# Nanobody design against an archaeal lipoate–protein ligase

Target, lipoate–protein ligase from a Candidatus Diapherotrites archaeon: MYKIPQGKLVKIELDFDPKGKLIEAVKVTGDFFIYPEDSIRMIENRFMGLPLDKKFMAESLSGFLAENEIQVFGFSPEDLAHAILMAAGMEK

Starting nanobody, numbered sequentially: QVQLQESGGGLVQAGGSLRLSCAASGNIFSSGPMGWYRQAPGKEREFVAAILSSGLAAYADSVKGRFTISRDNAKNTVYLQMNSLKPEDTAVYYCASGNGRYWGQGTQVTVSS

Structure prediction before any mutation:
């Protein structure tokens, strides 16, 4: 469980390839709202196969949200990328 | 139907350079990240590099500083410039789209000592 910089809590369940540093699966839960409803699964699926690189993950998510008209309240793309890296043991 | 075609593989001496190309057909070029993966005999496929439509790139640690990924959106083509090649870089290199959803047939790169 990880605290985002603005005091929100996000829980990350992460499977990744430690050798290649690729995301295999991610599940995101916590204190946030997302529209359209159930778009969190689309976000989780977008992360499959992405490298564990903060800027790459954040920019990929930002573009995905805009392309699909998804709104998230409670975390930014950068916040989520940071939380994923913390779950992988690559940031504090 | 999506098609990815790699080219530019071959035999090169250690320390040499090679440039791979991946031509994409259909409407997949802007749907997500494009990237390069490789697989050596008897090993699992591994990530090499990926690039977003913005030009932001990410690399595996083993190739940072030696390989450069780039894209030409007008030509629907992704490139991998491989410099300072080592025998450990020997593998079949695959172009991939959509976080690995679509794959090319691969191009062999062999680096001799």
């Amino acid at each position: 469980m990880y605290k985002i910089p603005q005091g929100k809590l996000v829980k990350i369940e992460l499977d990744f390839d430690p050798k290649g540093k690729l995301i295999e699966a991610v599940k995101v839960t916590g204190d946030f709202f997302i529209y359209p409803e159930d778009s969190i699964r689309m976000i989780e699926n977008r992360f499959m196969g992405l490298p564990l690189d903060k800027k790459f993950m954040a920019e990929s998510l930002s573009g995905f949200l805009a392309e699909n008209e998804i709104q998230v309240f409670g975390f930014s793309p950068e916040d989520l990328a940071h939380a994923i890296l913390m779950a992988a043991g690559m940031e504090k | 139907q999506v098609q990815l075609q790699e080219s530019g593989g071959g035999l090169v001496q250690a320390g040499g350079s090679l440039r791979l190309s991946c031509a994409a057909s259909g409407n997949i070029f802007s749907s997500g990240p494009m990237g390069w993966y490789r697989q050596a005999p008897g090993k699992e496929r591994e990530f090499v590099a990926a690039i977003l439509s913005s030009g932001l790139a990410a690399y595996a640690d083993s190739v940072k500083g030696r390989f450069t990924i780039s894209r030409d959106n007008a030509k629907n083509t992704v490139y991998l410039q491989m410099n300072s090649l080592k025998p450990e870089d020997t593998a079949v290199y695959y172009c991939a789209s959509g976080n690995g959803r679509y794959w090319g047939q691969g191009t062999q790169v062999t680096v001799s000592s």

All structures and binding effects here are model predictions, and experiments might disagree.

## Mutant 1: I51V, L52R, L56H, A57I

In the nanobody's CDR2, L52 lies against target F56, E59 and S60, and L56 against target K55, F56 and E59. I51 and A57 only graze target F56. With these replacements, the predicted complex is much less stable and has no reliable pose. Putting polar groups beside the target's phenyl ring may be costly, though no single replacement can be blamed.

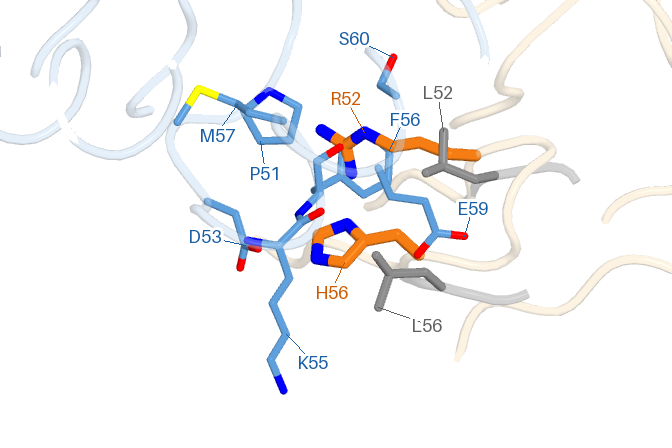
L52R and L56H overlaid on the earlier pose near target K55, F56, E59 and S60, with old side chains gray, new ones orange and target residues blue. Each close-up shows one of several predicted models, with close polar atoms joined by dashes; the text counts only contacts that most of the models share.

## Mutant 2: S30G, L56E

S30 in CDR1 brushes target E67, while L56 covers target K55, F56 and E59. The binder is now expected to bind far less readily, and its placement is uncertain. A glutamate could be repelled by target E59, and glycine may loosen CDR1.

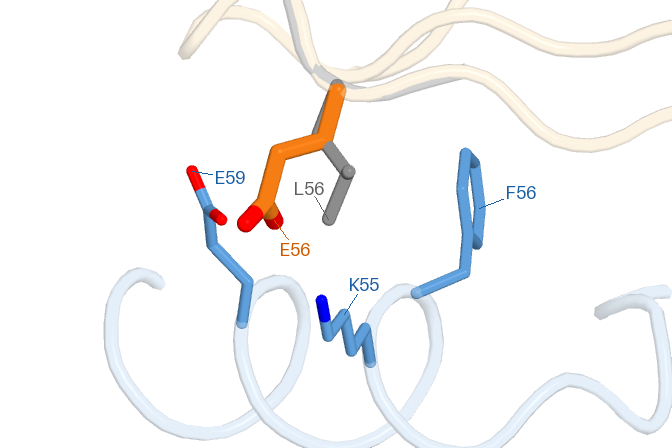
L56E overlaid on the earlier pose, with target K55, F56 and E59.

## Mutant 3: P33N, N99Q

P33 in CDR1 rests on target F56, and N99 in CDR3 hydrogen-bonds to the backbone of target R46 and M48. This variant is predicted to bind much worse, without a dependable pose. Losing proline's rigid, nonpolar ring is one possible cause, but the replacements are not separated here.

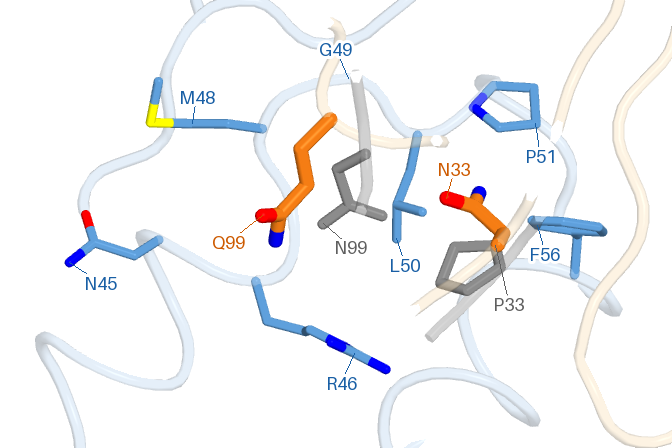
N99Q and P33N, with target R46, M48 and F56.

## Mutant 4: A50Q, L56R

Both A50 and L56 in CDR2 touch target F56, and L56 also meets target K55 and E59. In silico, the pair should raise affinity greatly, so it becomes the baseline.

Q50 keeps the ring contact and adds a hydrogen bond to the backbone of target G49. R56 retains leucine's contacts and forms a salt bridge with target E59. Both side chains have a nonpolar stem and a polar tip, which probably suits an aromatic patch with polar edges. Either could account for the gain.

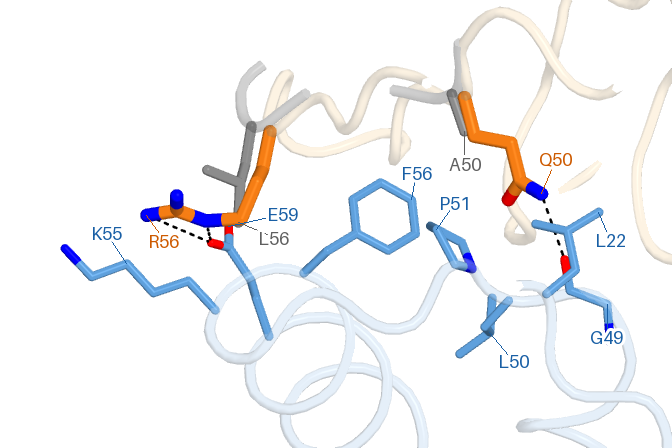
L56R and A50Q, with target G49, K55, F56 and E59.

## Mutant 5: L52F, R56K

L52 sits against target F56, E59 and S60, and R56 supplies the salt bridge to target E59. Assuming the binder acquires both replacements, the modelled complex is far less stable, with no trustworthy pose. Keeping the positive charge is not enough here. Phenylalanine may be too bulky, or lysine may substitute poorly for arginine's broad tip.

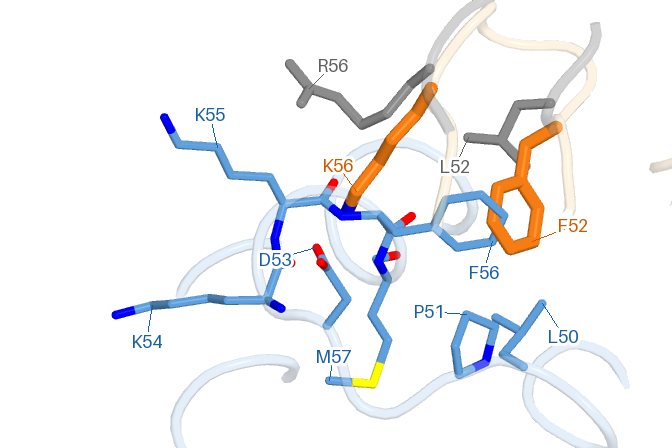
L52F and R56K overlaid on the earlier pose, with target K55 and F56.

## Mutant 6: S31G, I51V, R56W, A58K

S31 skims target R46 and E67, and I51 skims target F56. R56 pairs with target E59, and A58 fits against target P51, D53 and F56. Predicted binding comes much less readily, and no clear pose emerges. Tryptophan and lysine could crowd the CDR2 face, particularly where only an alanine methyl sat before.

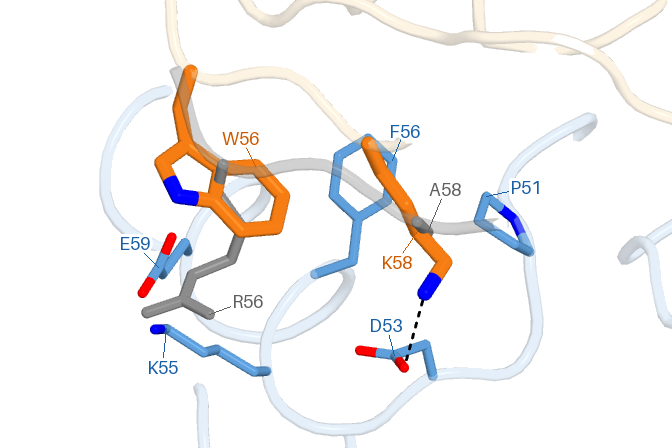
R56W and A58K, with target P51, D53, K55, F56 and E59.

## Mutant 7: G100R

G100 in CDR3 has no lasting contact with the target. The G100R variant is predicted to bind better and becomes the baseline. Arginine reaches target E24 and makes a salt bridge. The gain belongs to this lone replacement, and likely comes from adding a charge pair without giving up a contacting side chain.

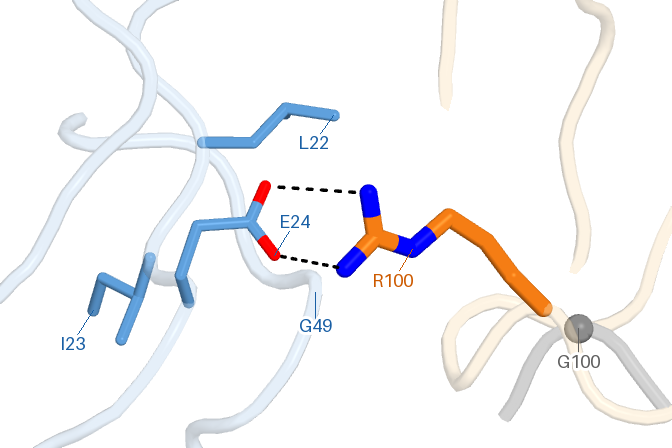
G100R, with target L22, I23, E24 and G49.

## Mutant 8: Q50E, R56K

Q50 bonds to the backbone of target G49, and R56 pairs with target E59. In silico, these replacements should lower affinity sharply, leaving the pose unresolved. Glutamate resembles glutamine in shape but cannot normally donate a hydrogen bond, and its charge is expensive to bury. R56K also appears in mutant 5, so it remains a suspect too.

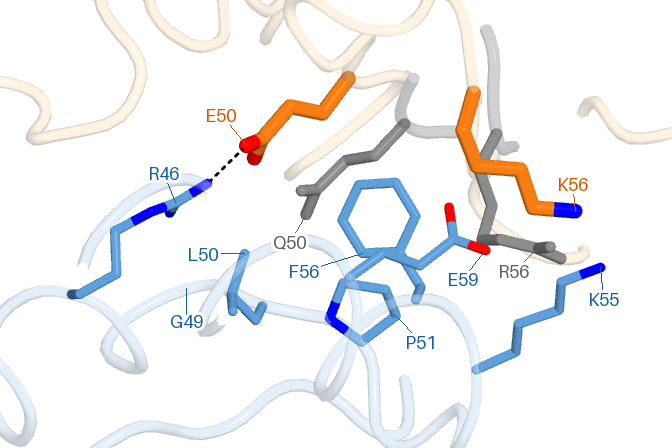
Q50E and R56K, with target G49, F56 and E59.

## Mutant 9: L52I, S54N

L52 contacts target F56, E59 and S60, while S54, also in CDR2, scarcely reaches target E59. The complex is predicted to be about as stable as before, so the baseline stays.

I52 preserves leucine's contacts, N54 hydrogen-bonds to target E59, and binder P33 picks up target L50. However, binder R56 now lies near the like-charged target K55, which may cancel any benefit.

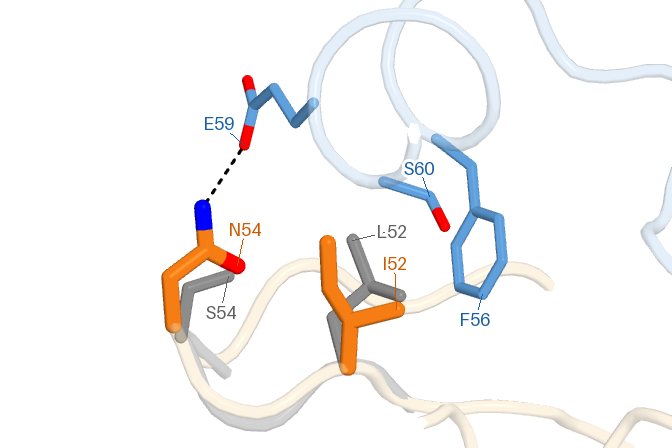
L52I and S54N, with target F56, E59 and S60.

## Mutant 10: Q50A, R56A

Q50 and R56 both lean on target F56 while bonding to target G49 and E59, respectively. The binder is now expected to engage far less readily, with no credible pose. Alanines can make neither polar interaction and probably leave the ring poorly covered.

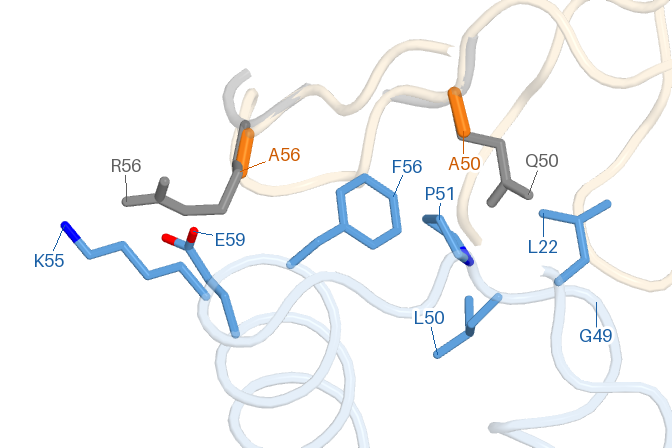
R56A and Q50A overlaid on the earlier pose, with target G49, F56 and E59.

## Mutant 11: Q50W

Q50 lies between the backbone of target G49 and the ring of target F56. The Q50W variant binds much worse in the prediction and cannot be placed reliably. This replacement alone is responsible, most likely because the rigid indole is too large to fit and reproduce glutamine's hydrogen bond.

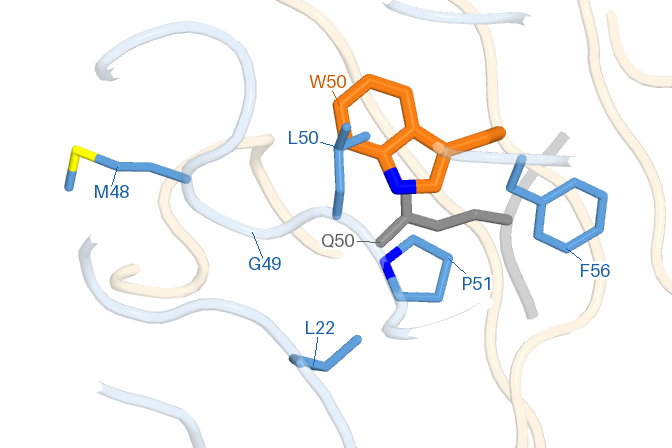
Q50W, with target G49, L50, P51 and F56.

## Mutant 12: R56N

R56 spans target K55, F56 and E59, forming a salt bridge with the last. In silico, R56N should lower affinity. Asparagine still touches and hydrogen-bonds to target E59, but the salt bridge and the packing against target K55 and F56 disappear. A short polar side chain seems unable to cover this surface.

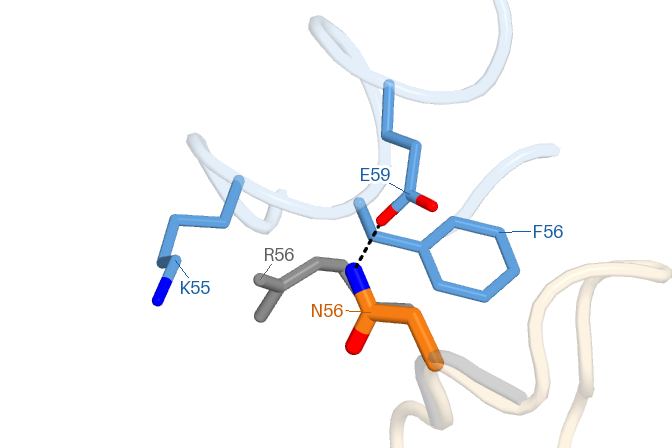
R56N, with target K55, F56 and E59.

## Mutant 13: Q50S, I51A, S54G, A58G

Q50 contacts target G49 and F56, and A58 meets target P51, D53 and F56. I51 and S54 lightly touch target F56 and E59, respectively. With these replacements, the computed complex is much less stable and its geometry uncertain. Every side chain shrinks, plausibly leaving gaps and a floppier CDR2.

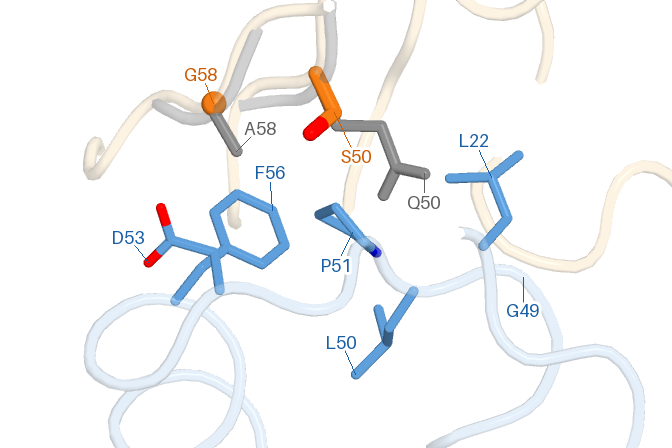
Q50S and A58G overlaid on the earlier pose, with target G49, P51, D53 and F56.

## Mutant 14: S31H, S54A, A57R, R100N

In the current baseline, S31 hydrogen-bonds to target E67 and R100 pairs with target E24. S54 and A57 graze target E59 and F56, respectively. The mutant is modelled to bind far less readily.

H31 keeps the bond to target E67, A54 loses contact, and R57 remains marginal. N100 merely brushes target G49. Binder N99 gains packing on target R46, while A58 leaves target D53. The missing salt bridge probably contributes, but the contacts do not fully explain so large a drop.

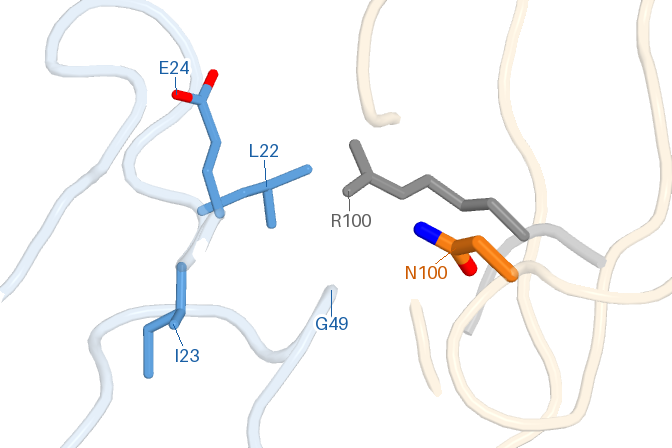
R100N, with target E24 and G49.

## Mutant 15: S31K, N99Y

S31 bonds to target E67, whereas N99 now only skims target M48. This variant is predicted to bind much worse. Y99 packs against and hydrogen-bonds to target R46, but K31 finds no steady partner and binder R100 loses its salt bridge to target E24. Those losses apparently outweigh the new contact.

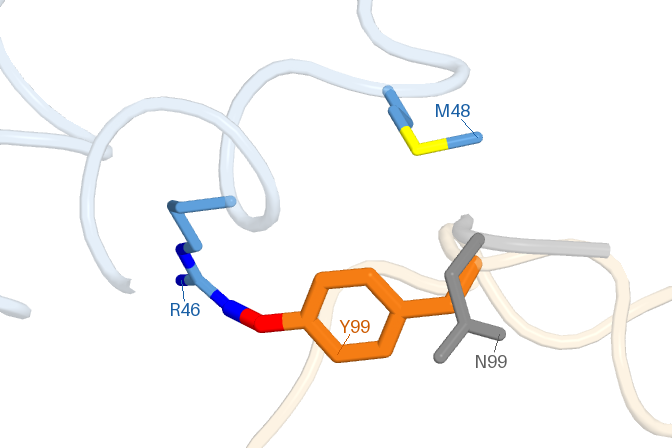
N99Y, with target R46 and M48.

## Mutant 16: F29R, L52I, R56V, N99Q

F29 in CDR1 has no stable target contact, and N99 just reaches target M48. L52 and R56 flank target F56, with R56 also paired to target E59. In silico, this set should raise affinity, and it becomes the baseline.

Q99 hydrogen-bonds to the backbone of target N45, R46 and M48 and packs on R46. I52 and V56 preserve their predecessors' packing, and binder S30 gains a hydrogen bond to target E67. The salt bridges from positions 56 and 100 are lost, and R29 sits near the like-charged target R46.

Glutamine's extra reach may pay for those costs, although no replacement is isolated and N99Q was also in mutant 3, alongside P33N. Valine's showing suggests that position 56 can do without a charge if it still packs well.

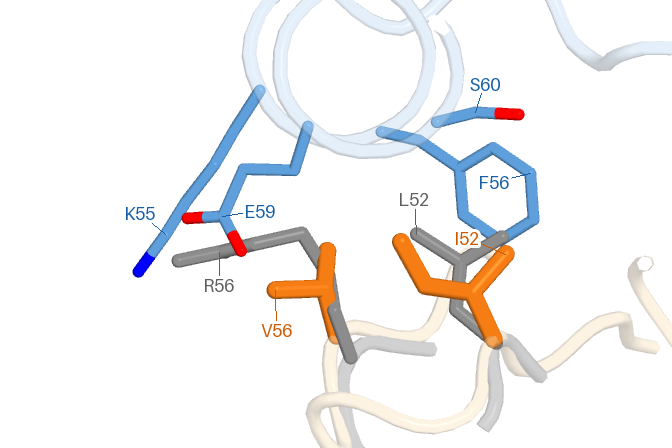
R56V and L52I, with target K55, F56, E59 and S60.

## Mutant 17: S30R, Q99Y

S30 bonds to target E67, and Q99 to the backbone of target N45, R46 and M48. Given these replacements, the complex is expected to be less stable. R30 touches target E67 and bonds to its backbone. Y99 still lies against target R46 but makes none of glutamine's backbone bonds, the likeliest source of the decline.

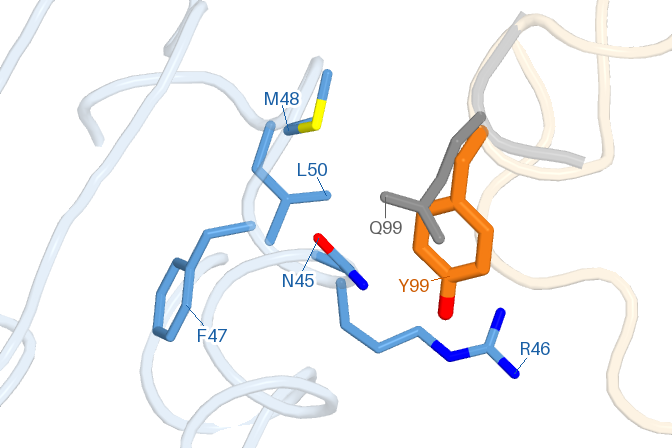
Q99Y, with target N45, R46 and M48.

## Mutant 18: Q50W, I51F, I52Q, V56F

Q50, I52 and V56 surround target F56, while I51 only glances off it. The binder is now predicted to bind far less readily, without a convincing pose. Q50W is damaging alone in mutant 11 and could be sufficient here, so little can be concluded about the others.

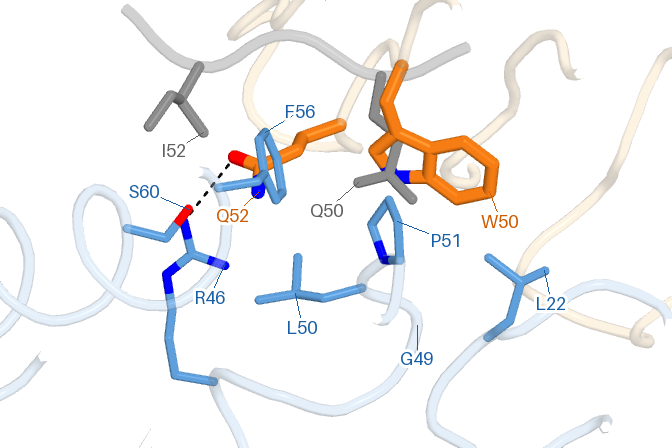
Q50W and I52Q, with target G49, F56 and S60.

## Mutant 19: S31I, P33E, Q50A, V56L

S31 bonds to target E67, and P33 rests on target L50 and F56. Q50 contacts target G49 and F56, and V56 covers target K55, F56 and E59. This variant's computed binding is much worse.

E33 gains a salt bridge with target R46 and keeps L50, but leaves the ring of F56. A50 loses the bond to target G49, and neither I31 nor S30 holds target E67. L56 packs as valine did, while I52 slips off target S60. The new charge pair seemingly cannot repay these scattered losses.

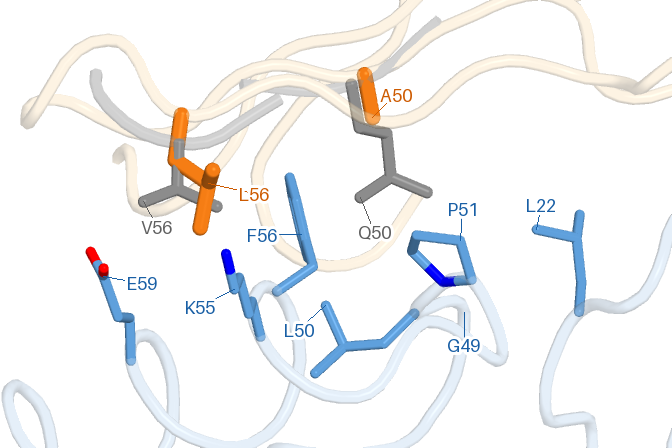
V56L and Q50A, with target G49, K55, F56 and E59.

## What the target wants from a binder

The best design is mutant 16, carrying F29R, A50Q, L52I, L56V, N99Q and G100R relative to the start. It is predicted to bind far better than the starting nanobody, with a confidently modelled interface.

Final sequence: QVQLQESGGGLVQAGGSLRLSCAASGNIRSSGPMGWYRQAPGKEREFVAQIISSGVAAYADSVKGRFTISRDNAKNTVYLQMNSLKPEDTAVYYCASGQRRYWGQGTQVTVSS

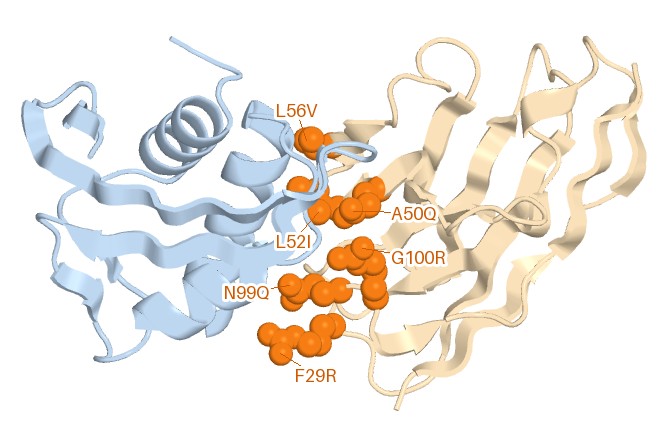
The final complex, with the target pale blue, the binder pale orange and side chains that differ from the start as orange spheres.

The predictions favor compact packing around target F56, with the binder supplying proline at 33, leucine or isoleucine at 52 and alanine at 58. Position 56 does well with valine or arginine, both of which cover target K55, F56 and E59.

Around that core, they favor glutamines at binder positions 50 and 99, reaching the backbone of target G49 and of N45, R46 and M48, respectively. Binder serines 30 and 31 bond to target E67, and serine 54 to E59. In the unchanged framework, F47 lies on target L22 and P51, and D61 pairs with target K21. Arginine at 100 helps when introduced, though its bridge to target E24 is absent from the final model.

The clearest things to avoid are tryptophan at 50 and asparagine at 56. Combined replacements also argue, less firmly, against removing P33, tyrosine at 99, acidic or bulky aromatic residues facing target F56, and trimming CDR2 down to very small side chains.